Point mutations in a minibinder designed against dCTP deaminase

The target was dCTP deaminase from Hyphomicrobiales.

Target sequence: MIISSNDLRARFERDADDPKKICLVPGISDDNGNFDQSTGVDLRLGRWFLTLRQSRVSKLPLKQSYESLDKFARSGREYFVPFGKSFILHPGRFVLGITLEWMRLPSDVAAYVTGKSSLGRSGLIIETASGIQSGFSGCLALEMTNVGEIPLEIYPGMKICQLFFHATSDESVYDGSFGGTRKPRLRPISPDSILESLREKQSPAAPLLRF

Starting sequence of the 94-residue minibinder: DEDYYEEDKEILKEFKEILKKAKTSTDPKEIINAILLMLALAIQINGKDNSKEVYDDIKKLLKKKSGEFKSDQRVKKFLDRLRFNLLELEKIFQ

Folding the sequences together gives this model.
């Protein structure tokens, strides 16, 4: 169930030490100090960007490869864009951004991110992690792609996406591997023993898994 | 690490300019917006000593402005919310 209106306001207004509080800082609100009365909460674009540059590696394996991913991320280019300046996202390019806001979700609240339709119509697609797990803390990474044909000028501080909060039926604890994240970072791909088993069984001698 | 430390210099410069303007402002909206922006900049500081400096500066400004606007309940409510946000950031980043 989406948490909205007075219920959402109550979650934001809890004491700092309340485990049920939704924290959103700096909490940039309307001129009257209120959050929007809508179901979604706007988030603003931060100032750090990470471009994924082509490396000397011919391909990026999307499996557990901490050393390769780390080397690729280190060869990426970080940009810090001051307020009042802009980042140019060229057609067909991908960039990792981050939200300006820092957040903390209680163990009973998850969230989903969506782009803004006006930005999508200009060719800017926001493809963040589809869900934000309960107990998450940090700034939200933004996977941004220009699918249009014209370079896009994007500005730190602009409203960039919307966040919808959902009450969960059970409580969970976020691992916190990216807890307190303030810059965009590549996430290591977790070990997947099932994938490794399937790759081994694709040989001509073992075409099927046993249950 | 040197790249993070160098960006702290730029962030601190921006922070100090905003703080300077906010100290002399009499417009509650301008002051509130300045403090919101200062909180956003504080989140981006990497150095521990720099982080402590900016949080202490925000605390001092909030105390000063709370005194200046003590009879304005709307502004007081807003400044209390910003103080609350500062306390949350301190627990997380210090």
């Amino acid at each position: 169930m989406i948490i909205s209106s007075n219920d959402l306001r109550a979650r934001f207004e809890r004491d700092a030490d309340d485990p049920k509080k939704i924290c959103l800082v700096p909490g940039i609100s309307d001129d009257n100090g209120n959050f929007d009365q809508s179901t979604g909460v706007d988030l603003r674009l931060g100032r750090w960007f990470l471009t994924l540059r082509q490396s000397r590696v011919s391909k990026l394996p999307l499996k557990q490869s901490y050393e390769s991913l780390d080397k690729f991320a280190r060869s990426g280019r970080e940009y810090f864009v001051p307020f009042g300046k802009s980042f140019i996202l060229h057609p067909g390019r991908f960039v990792l951004g981050i939200t300006l806001e820092w957040m903390r979700l209680p163990s009973d609240v998850a969230a989903y991110v969506t782009g803004k339709s006006s930005l999508g119509r200009s060719g800017l697609i926001i493809e963040t992690a589809s869900g934000i797990q309960s107990g998450f803390s940090g700034c939200l990474a933004l996977e941004m792609t220009n699918v249009g044909e014209i370079p896009l000028e994007i500005y730190p501080g602009m409203k960039i996406c919307q966040l919808f909060f959902h009450a969960t039926s059970d409580e969970s604890v976020y691992d916190g591997s990216f807890g307190g994240t303030r810059k965009p970072r590549l996430r290591p791909i977790s070990p997947d023993s099932i994938l490794e088993s399937l790759r081994e069984k694709q040989s001509p001698a073992a075409p099927l898994l046993r249950f | 690490d040197e790249d993070y430390y160098e960006e702290d210099k730029e962030i601190l410069k921006e922070f100090k300019e905003i703080l300077k303007k906010a100290k002399t402002s009499t417009d509650p909206k301008e002051i509130i917006n300045a403090i919101l922006l200062m909180l956003a900049l504080a989140i981006q500081i990497n150095g521990k000593d720099n982080s402590k400096e900016v949080y202490d500066d925000i605390k001092k400004l909030l105390k000063k402005k709370s005194g200046e606007f003590k009879s304005d309940q709307r502004v007081k409510k807003f400044l209390d919310r910003l103080r609350f946000n500062l306390l949350e950031l301190e627990k997380i980043f210090q």

All structures and outcomes reported here came from computational prediction, not from measurement.

Round 1 introduced I43Q in helix 2 of the binder, and the predicted effect was negative. I43 had rested against target V25 and R182, with a hydrogen bond from its backbone to R182. With glutamine there, the binder could not be placed reliably on the target. Glutamine retains the same backbone groups, so the likely cost lay in putting a polar amide where a hydrocarbon side chain had packed. The starting design remained the current lead.

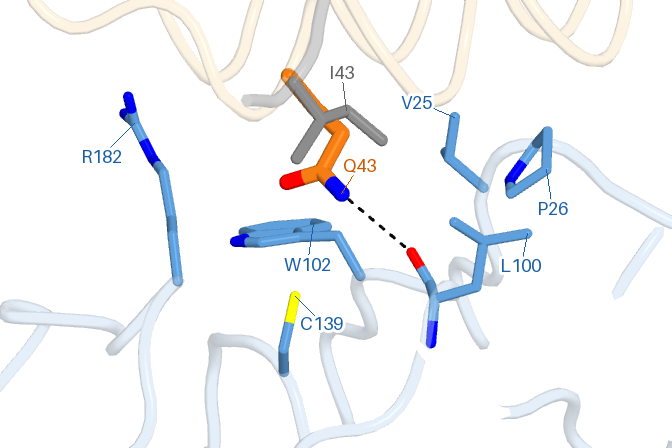
Binder mutation I43Q, with the old side chain in gray, the new one in orange, and target V25, P26, L100, W102, C139 and R182 in blue. In every panel, a dashed line is a polar contact in that particular model; the text follows the consensus of the predictions, so the two can differ.

In round 2, the helix 1 mutation T24N was predicted to be essentially neutral. Neither threonine nor asparagine made a persistent contact with the target, and exchanging small polar residues outside the interface would be expected to matter little. The mutation was not kept.

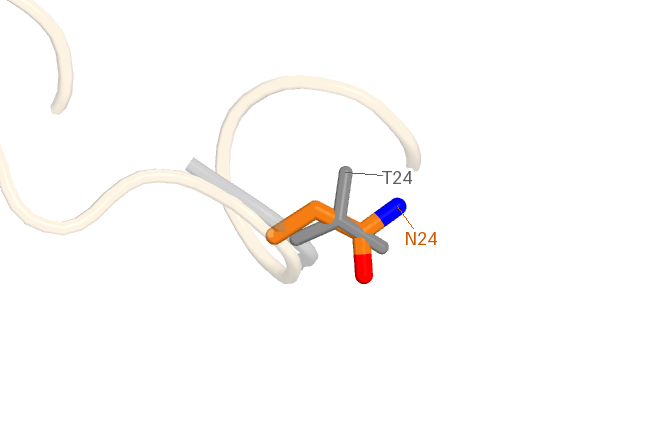
Binder mutation T24N, with no target residue near enough to be drawn.

Round 3 tested I43Y in helix 2, with a negative predicted effect. Whereas isoleucine had fitted against target V25 and R182, the tyrosine variant gave no dependable model of the complex. Tyrosine offers ample nonpolar surface, but its ring is larger, flatter and tipped with a hydroxyl. Together with round 1, this suggested a site suited to a compact aliphatic side chain. The current lead was unchanged.

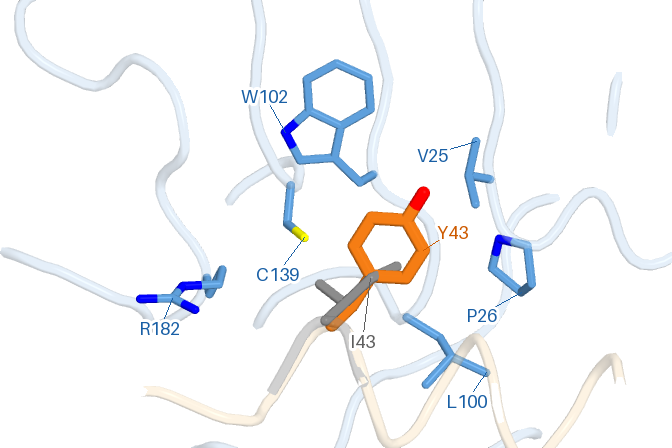
Binder mutation I43Y, overlaid on the earlier design's pose, with target V25, P26, L100, W102, C139 and R182.

The predicted effect of E14L, made in helix 1 in round 4, was negative. Binder E14 had formed a salt bridge with target R47, and the leucine variant had no well-defined bound position. Leucine cannot pair with the positively charged guanidinium group of arginine, so loss of that pairing was the simplest explanation. Glutamate was retained.

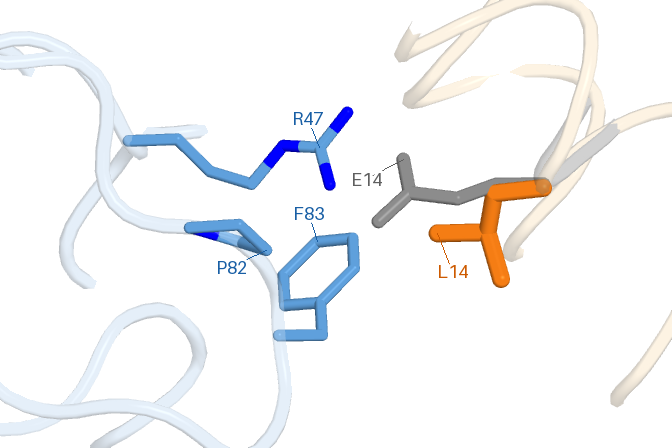
Binder mutation E14L, overlaid on the earlier design's pose, with target R47, P82 and F83.

Round 5 made the helix 2 mutation L39R, whose predicted effect was negative. L39 had only grazed target P26, yet the arginine variant could not be docked with any certainty. A long, charged side chain was probably hard to accommodate beside the nonpolar V25 and P26 of the target, so even a lightly contacting position was not necessarily free to vary. The starting design was still the current lead.

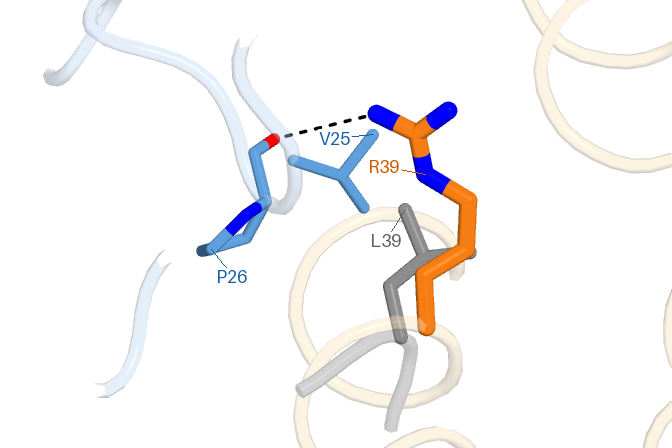
Binder mutation L39R beside target V25 and P26.

Round 6 introduced M38L, also in helix 2, and the predicted effect was positive. Neither residue was in steady contact with the target, so the contacts did not explain the gain. Leucine is less flexible than methionine and is well suited to helices, and it may have steadied the helix that presents binder L39, I43 and Q44. The M38L variant became the current lead.

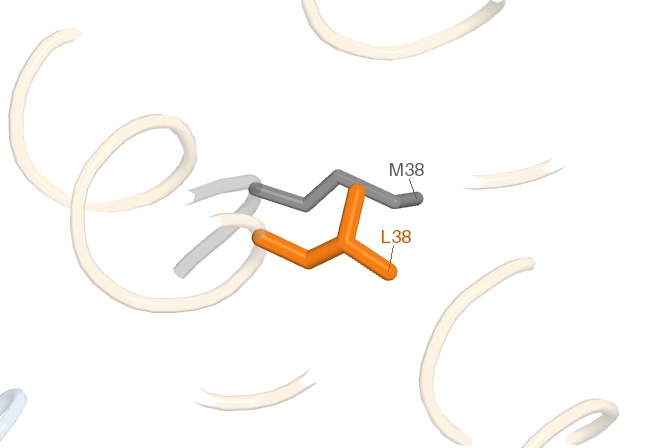
Binder mutation M38L, with no target residue within drawing range.

In round 7, I11V in helix 1 had a negative predicted effect. Isoleucine had packed against the ring of target F80, whereas valine, one carbon smaller, made no lasting target contact. Binder E7 also lost its contact with F80, and binder R81 its packing against target E13. A new salt bridge from binder E7 to target K183 and new packing of binder L37 against target F83 did not compensate. Valine seemed too short to reach F80 and was discarded.

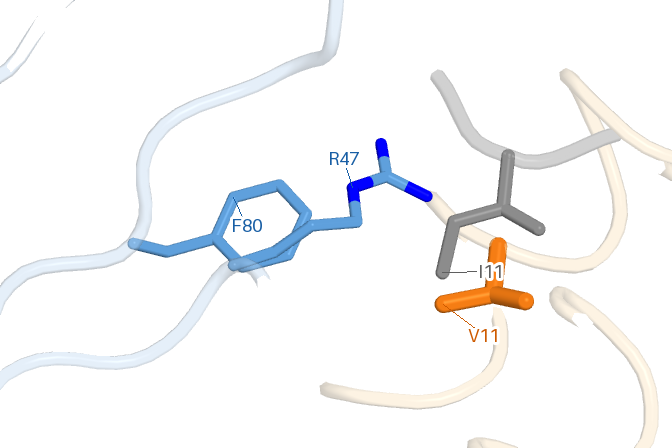
Binder mutation I11V with target R47 and F80.

Round 8 tested E14Q in helix 1, and the predicted effect was strongly negative. In place of a complex with a salt bridge from binder E14 to target R47, there was no trustworthy bound arrangement. Glutamine nearly matches glutamate in size and can form hydrogen bonds, but it carries no charge. Since both leucine and glutamine had fared poorly, the negative charge appeared to be what mattered, and E14 stayed.

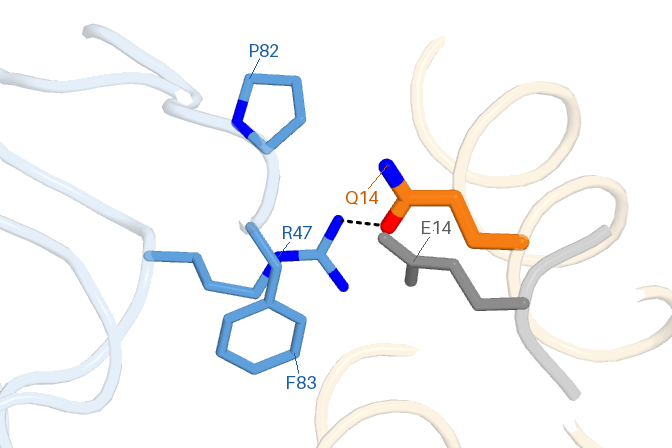
Binder mutation E14Q with target R47, P82 and F83.

Round 9 repeated I43Y, now in the M38L background, with a strongly negative predicted effect. In the current lead, I43 lay against target V25, W102 and R182 and kept its backbone hydrogen bond to R182. Tyrosine again left the binder's placement uncertain, which supported the inference that its ring was too bulky for this site. It was not adopted.

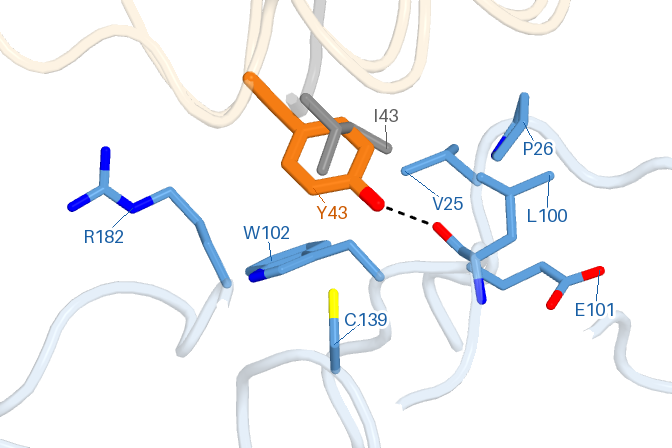
Binder mutation I43Y among target V25, P26, L100, E101, W102, C139 and R182.

For E88M, in helix 4, round 10 predicted no appreciable change. Binder E88 had touched target C23 and W102 and formed a salt bridge with target R104. Methionine kept that packing and added target A16 but gave up the salt bridge, while binder R81 ceased to pack against target E13. Extra nonpolar contact may have roughly offset the lost charge pair. The current lead kept E88.

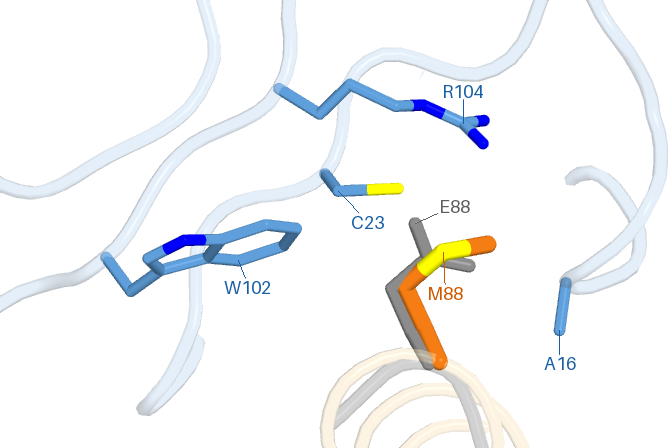
Binder mutation E88M with target A16, C23, W102 and R104.

Round 11 placed I11Q in helix 1, and its predicted effect was negative. Unlike valine, glutamine still reached target F80. Elsewhere, binder Y4 and L39 gained packing against target K183 and P26, respectively, and binder N46 gained a hydrogen bond to target R182. However, binder Q44 lost its hydrogen bond to target R47, and binder F78 and R81 lost their packing against target G33 and E13. With round 7, this suggested that position 11 needed both reach and nonpolar character. Isoleucine was kept.

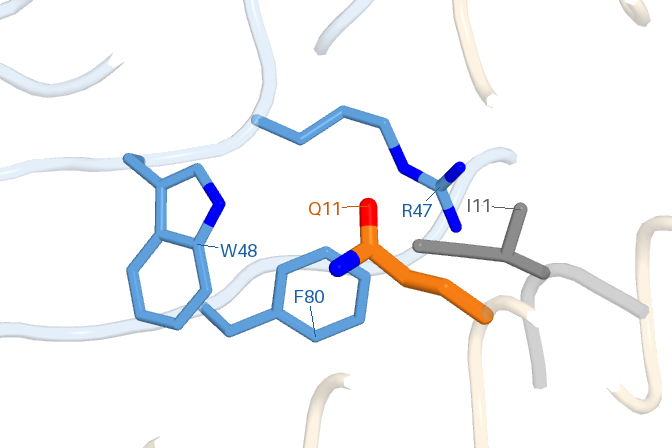
Binder mutation I11Q with target R47, W48 and F80.

In round 12, I45V, in the loop after helix 2, gave a negative predicted effect. The backbone hydrogen bond from this position to target R182 survived. The only contact lost was the packing of binder R81 against target E13, which had also vanished in the neutral round 10, so the contacts offered no clear explanation. The mutation was dropped.

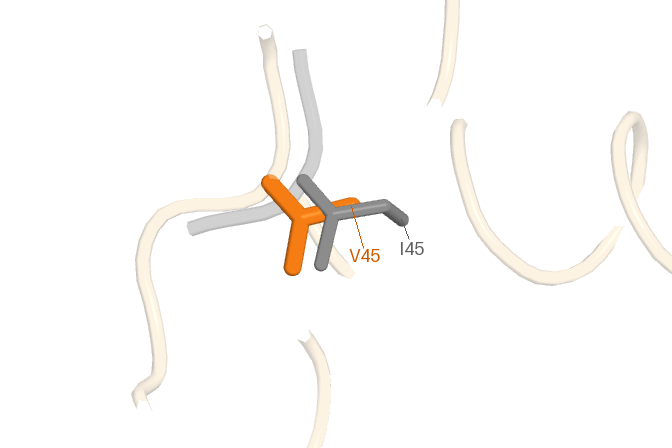
Binder mutation I45V, with no target residue close enough to be shown.

Round 13 made R81K in helix 4, and the predicted effect was negative. Lysine, like arginine, lay against target E13 and formed a salt bridge with it, so the contacts did not distinguish them. Arginine's broad, planar end group may have offered better hydrogen-bond geometry than the amine of lysine. The current lead retained R81.

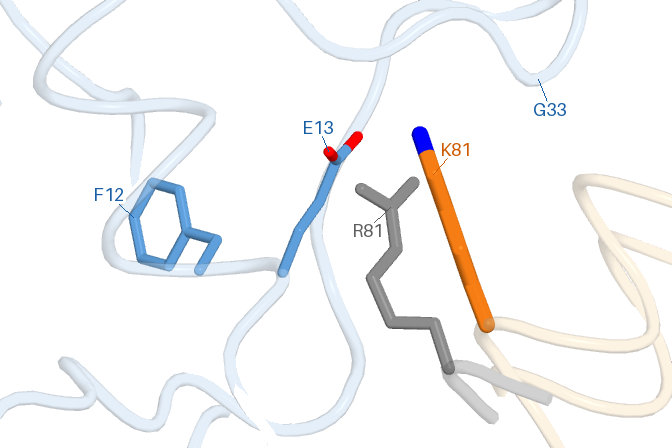
Binder mutation R81K with target F12, E13 and G33.

The helix 2 mutation Q44Y, in round 14, had a strongly negative predicted effect. Binder Q44 had lain alongside target R47 and hydrogen-bonded to it, whereas no convincing complex emerged with tyrosine. The rigid ring probably could not reproduce the amide's interaction and may have crowded the arginine that also paired with binder E14. The M38L variant remained the current lead.

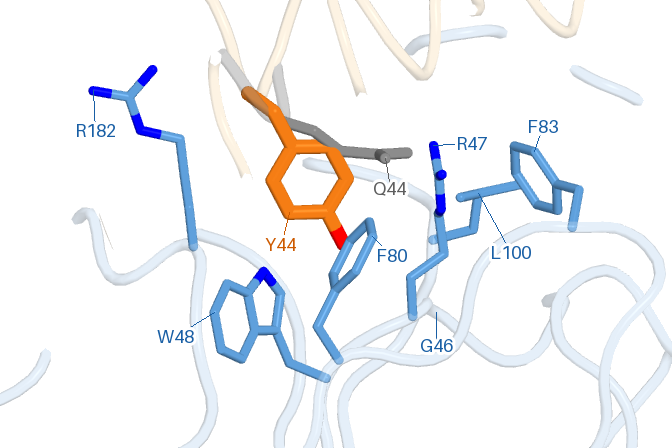
Binder mutation Q44Y with target residues including R47, W48, F80, F83, L100 and R182.

Round 15 introduced I92A near the end of helix 4, and the predicted effect was strongly positive. Alanine kept the contact that isoleucine had made with target W102. In addition, binder L39 now packed against target P26, and binder L87 against target A16. The smaller side chain may have let the binder settle closer around the bulky tryptophan, and alanine's greater preference for helices may also have helped. The variant carrying M38L and I92A became the current lead.

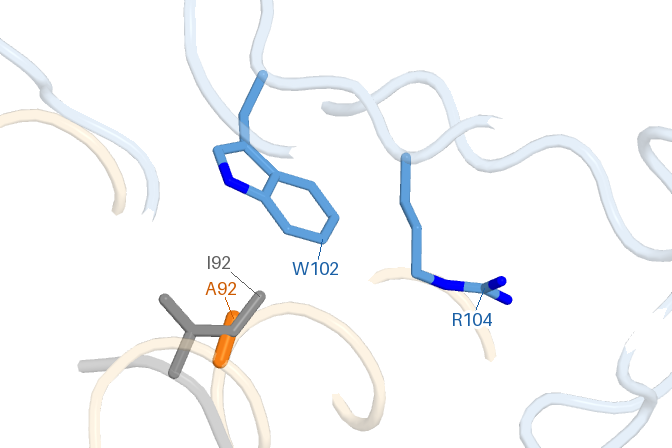
Binder mutation I92A beside target W102 and R104.

Round 16 tested E88D in helix 4, with a positive predicted effect. Glutamate had contacted target A16, C23 and W102 and formed a salt bridge with target R104. The shorter aspartate kept A16 and C23, left W102 and R104, paired with target K21 and hydrogen-bonded to the backbone of target D17. Binder N85 also gained a hydrogen bond to the backbone of target P26, while binder K91 and F93 gained packing against target D17 and G179, respectively. These additions apparently outweighed the close approach of like charges on binder D88 and target D17, and the mutation was kept.

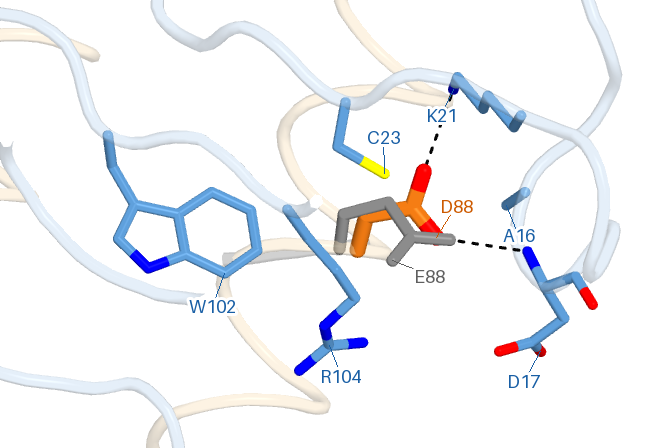
Binder mutation E88D with target A16, D17, K21, C23, W102 and R104.

The best design overall combined M38L, I92A and E88D. It was predicted to be far better than the starting design, and its interface was modelled with confidence.

Final sequence: DEDYYEEDKEILKEFKEILKKAKTSTDPKEIINAILLLLALAIQINGKDNSKEVYDDIKKLLKKKSGEFKSDQRVKKFLDRLRFNLLDLEKAFQ

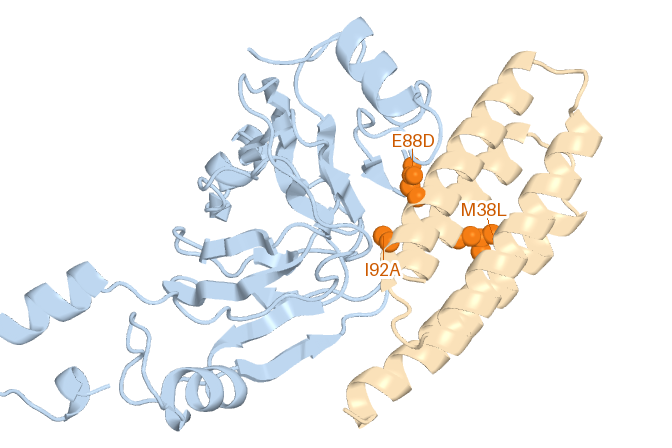
The whole final complex, with the target in pale blue, the binder in pale orange, and the side chains changed by M38L, I92A and E88D as orange spheres.

Overall, the predictions favored aliphatic side chains of closely matched size against the target's nonpolar surfaces: isoleucine at binder position 43 against target V25, W102 and R182, isoleucine at 11 against target F80, leucine at 39 against target V25 and P26, and a small alanine at 92 against target W102. Binder L89 and F93 also packed against that tryptophan but were never varied. Leucine at 38 and isoleucine at 45 were preferred for reasons the contacts did not reveal.

Among polar positions, the predictions favored a negative charge at binder 14 and glutamine at 44, both engaging target R47, and arginine over lysine at 81, beside target E13. With A92 present, they favored a short acidic residue at 88, directed toward target K21 and the D17 backbone. They argued against neutralizing position 14, placing tyrosine at 43 or 44, shortening 11 or 45, and putting polar or charged side chains at 11, 39 or 43.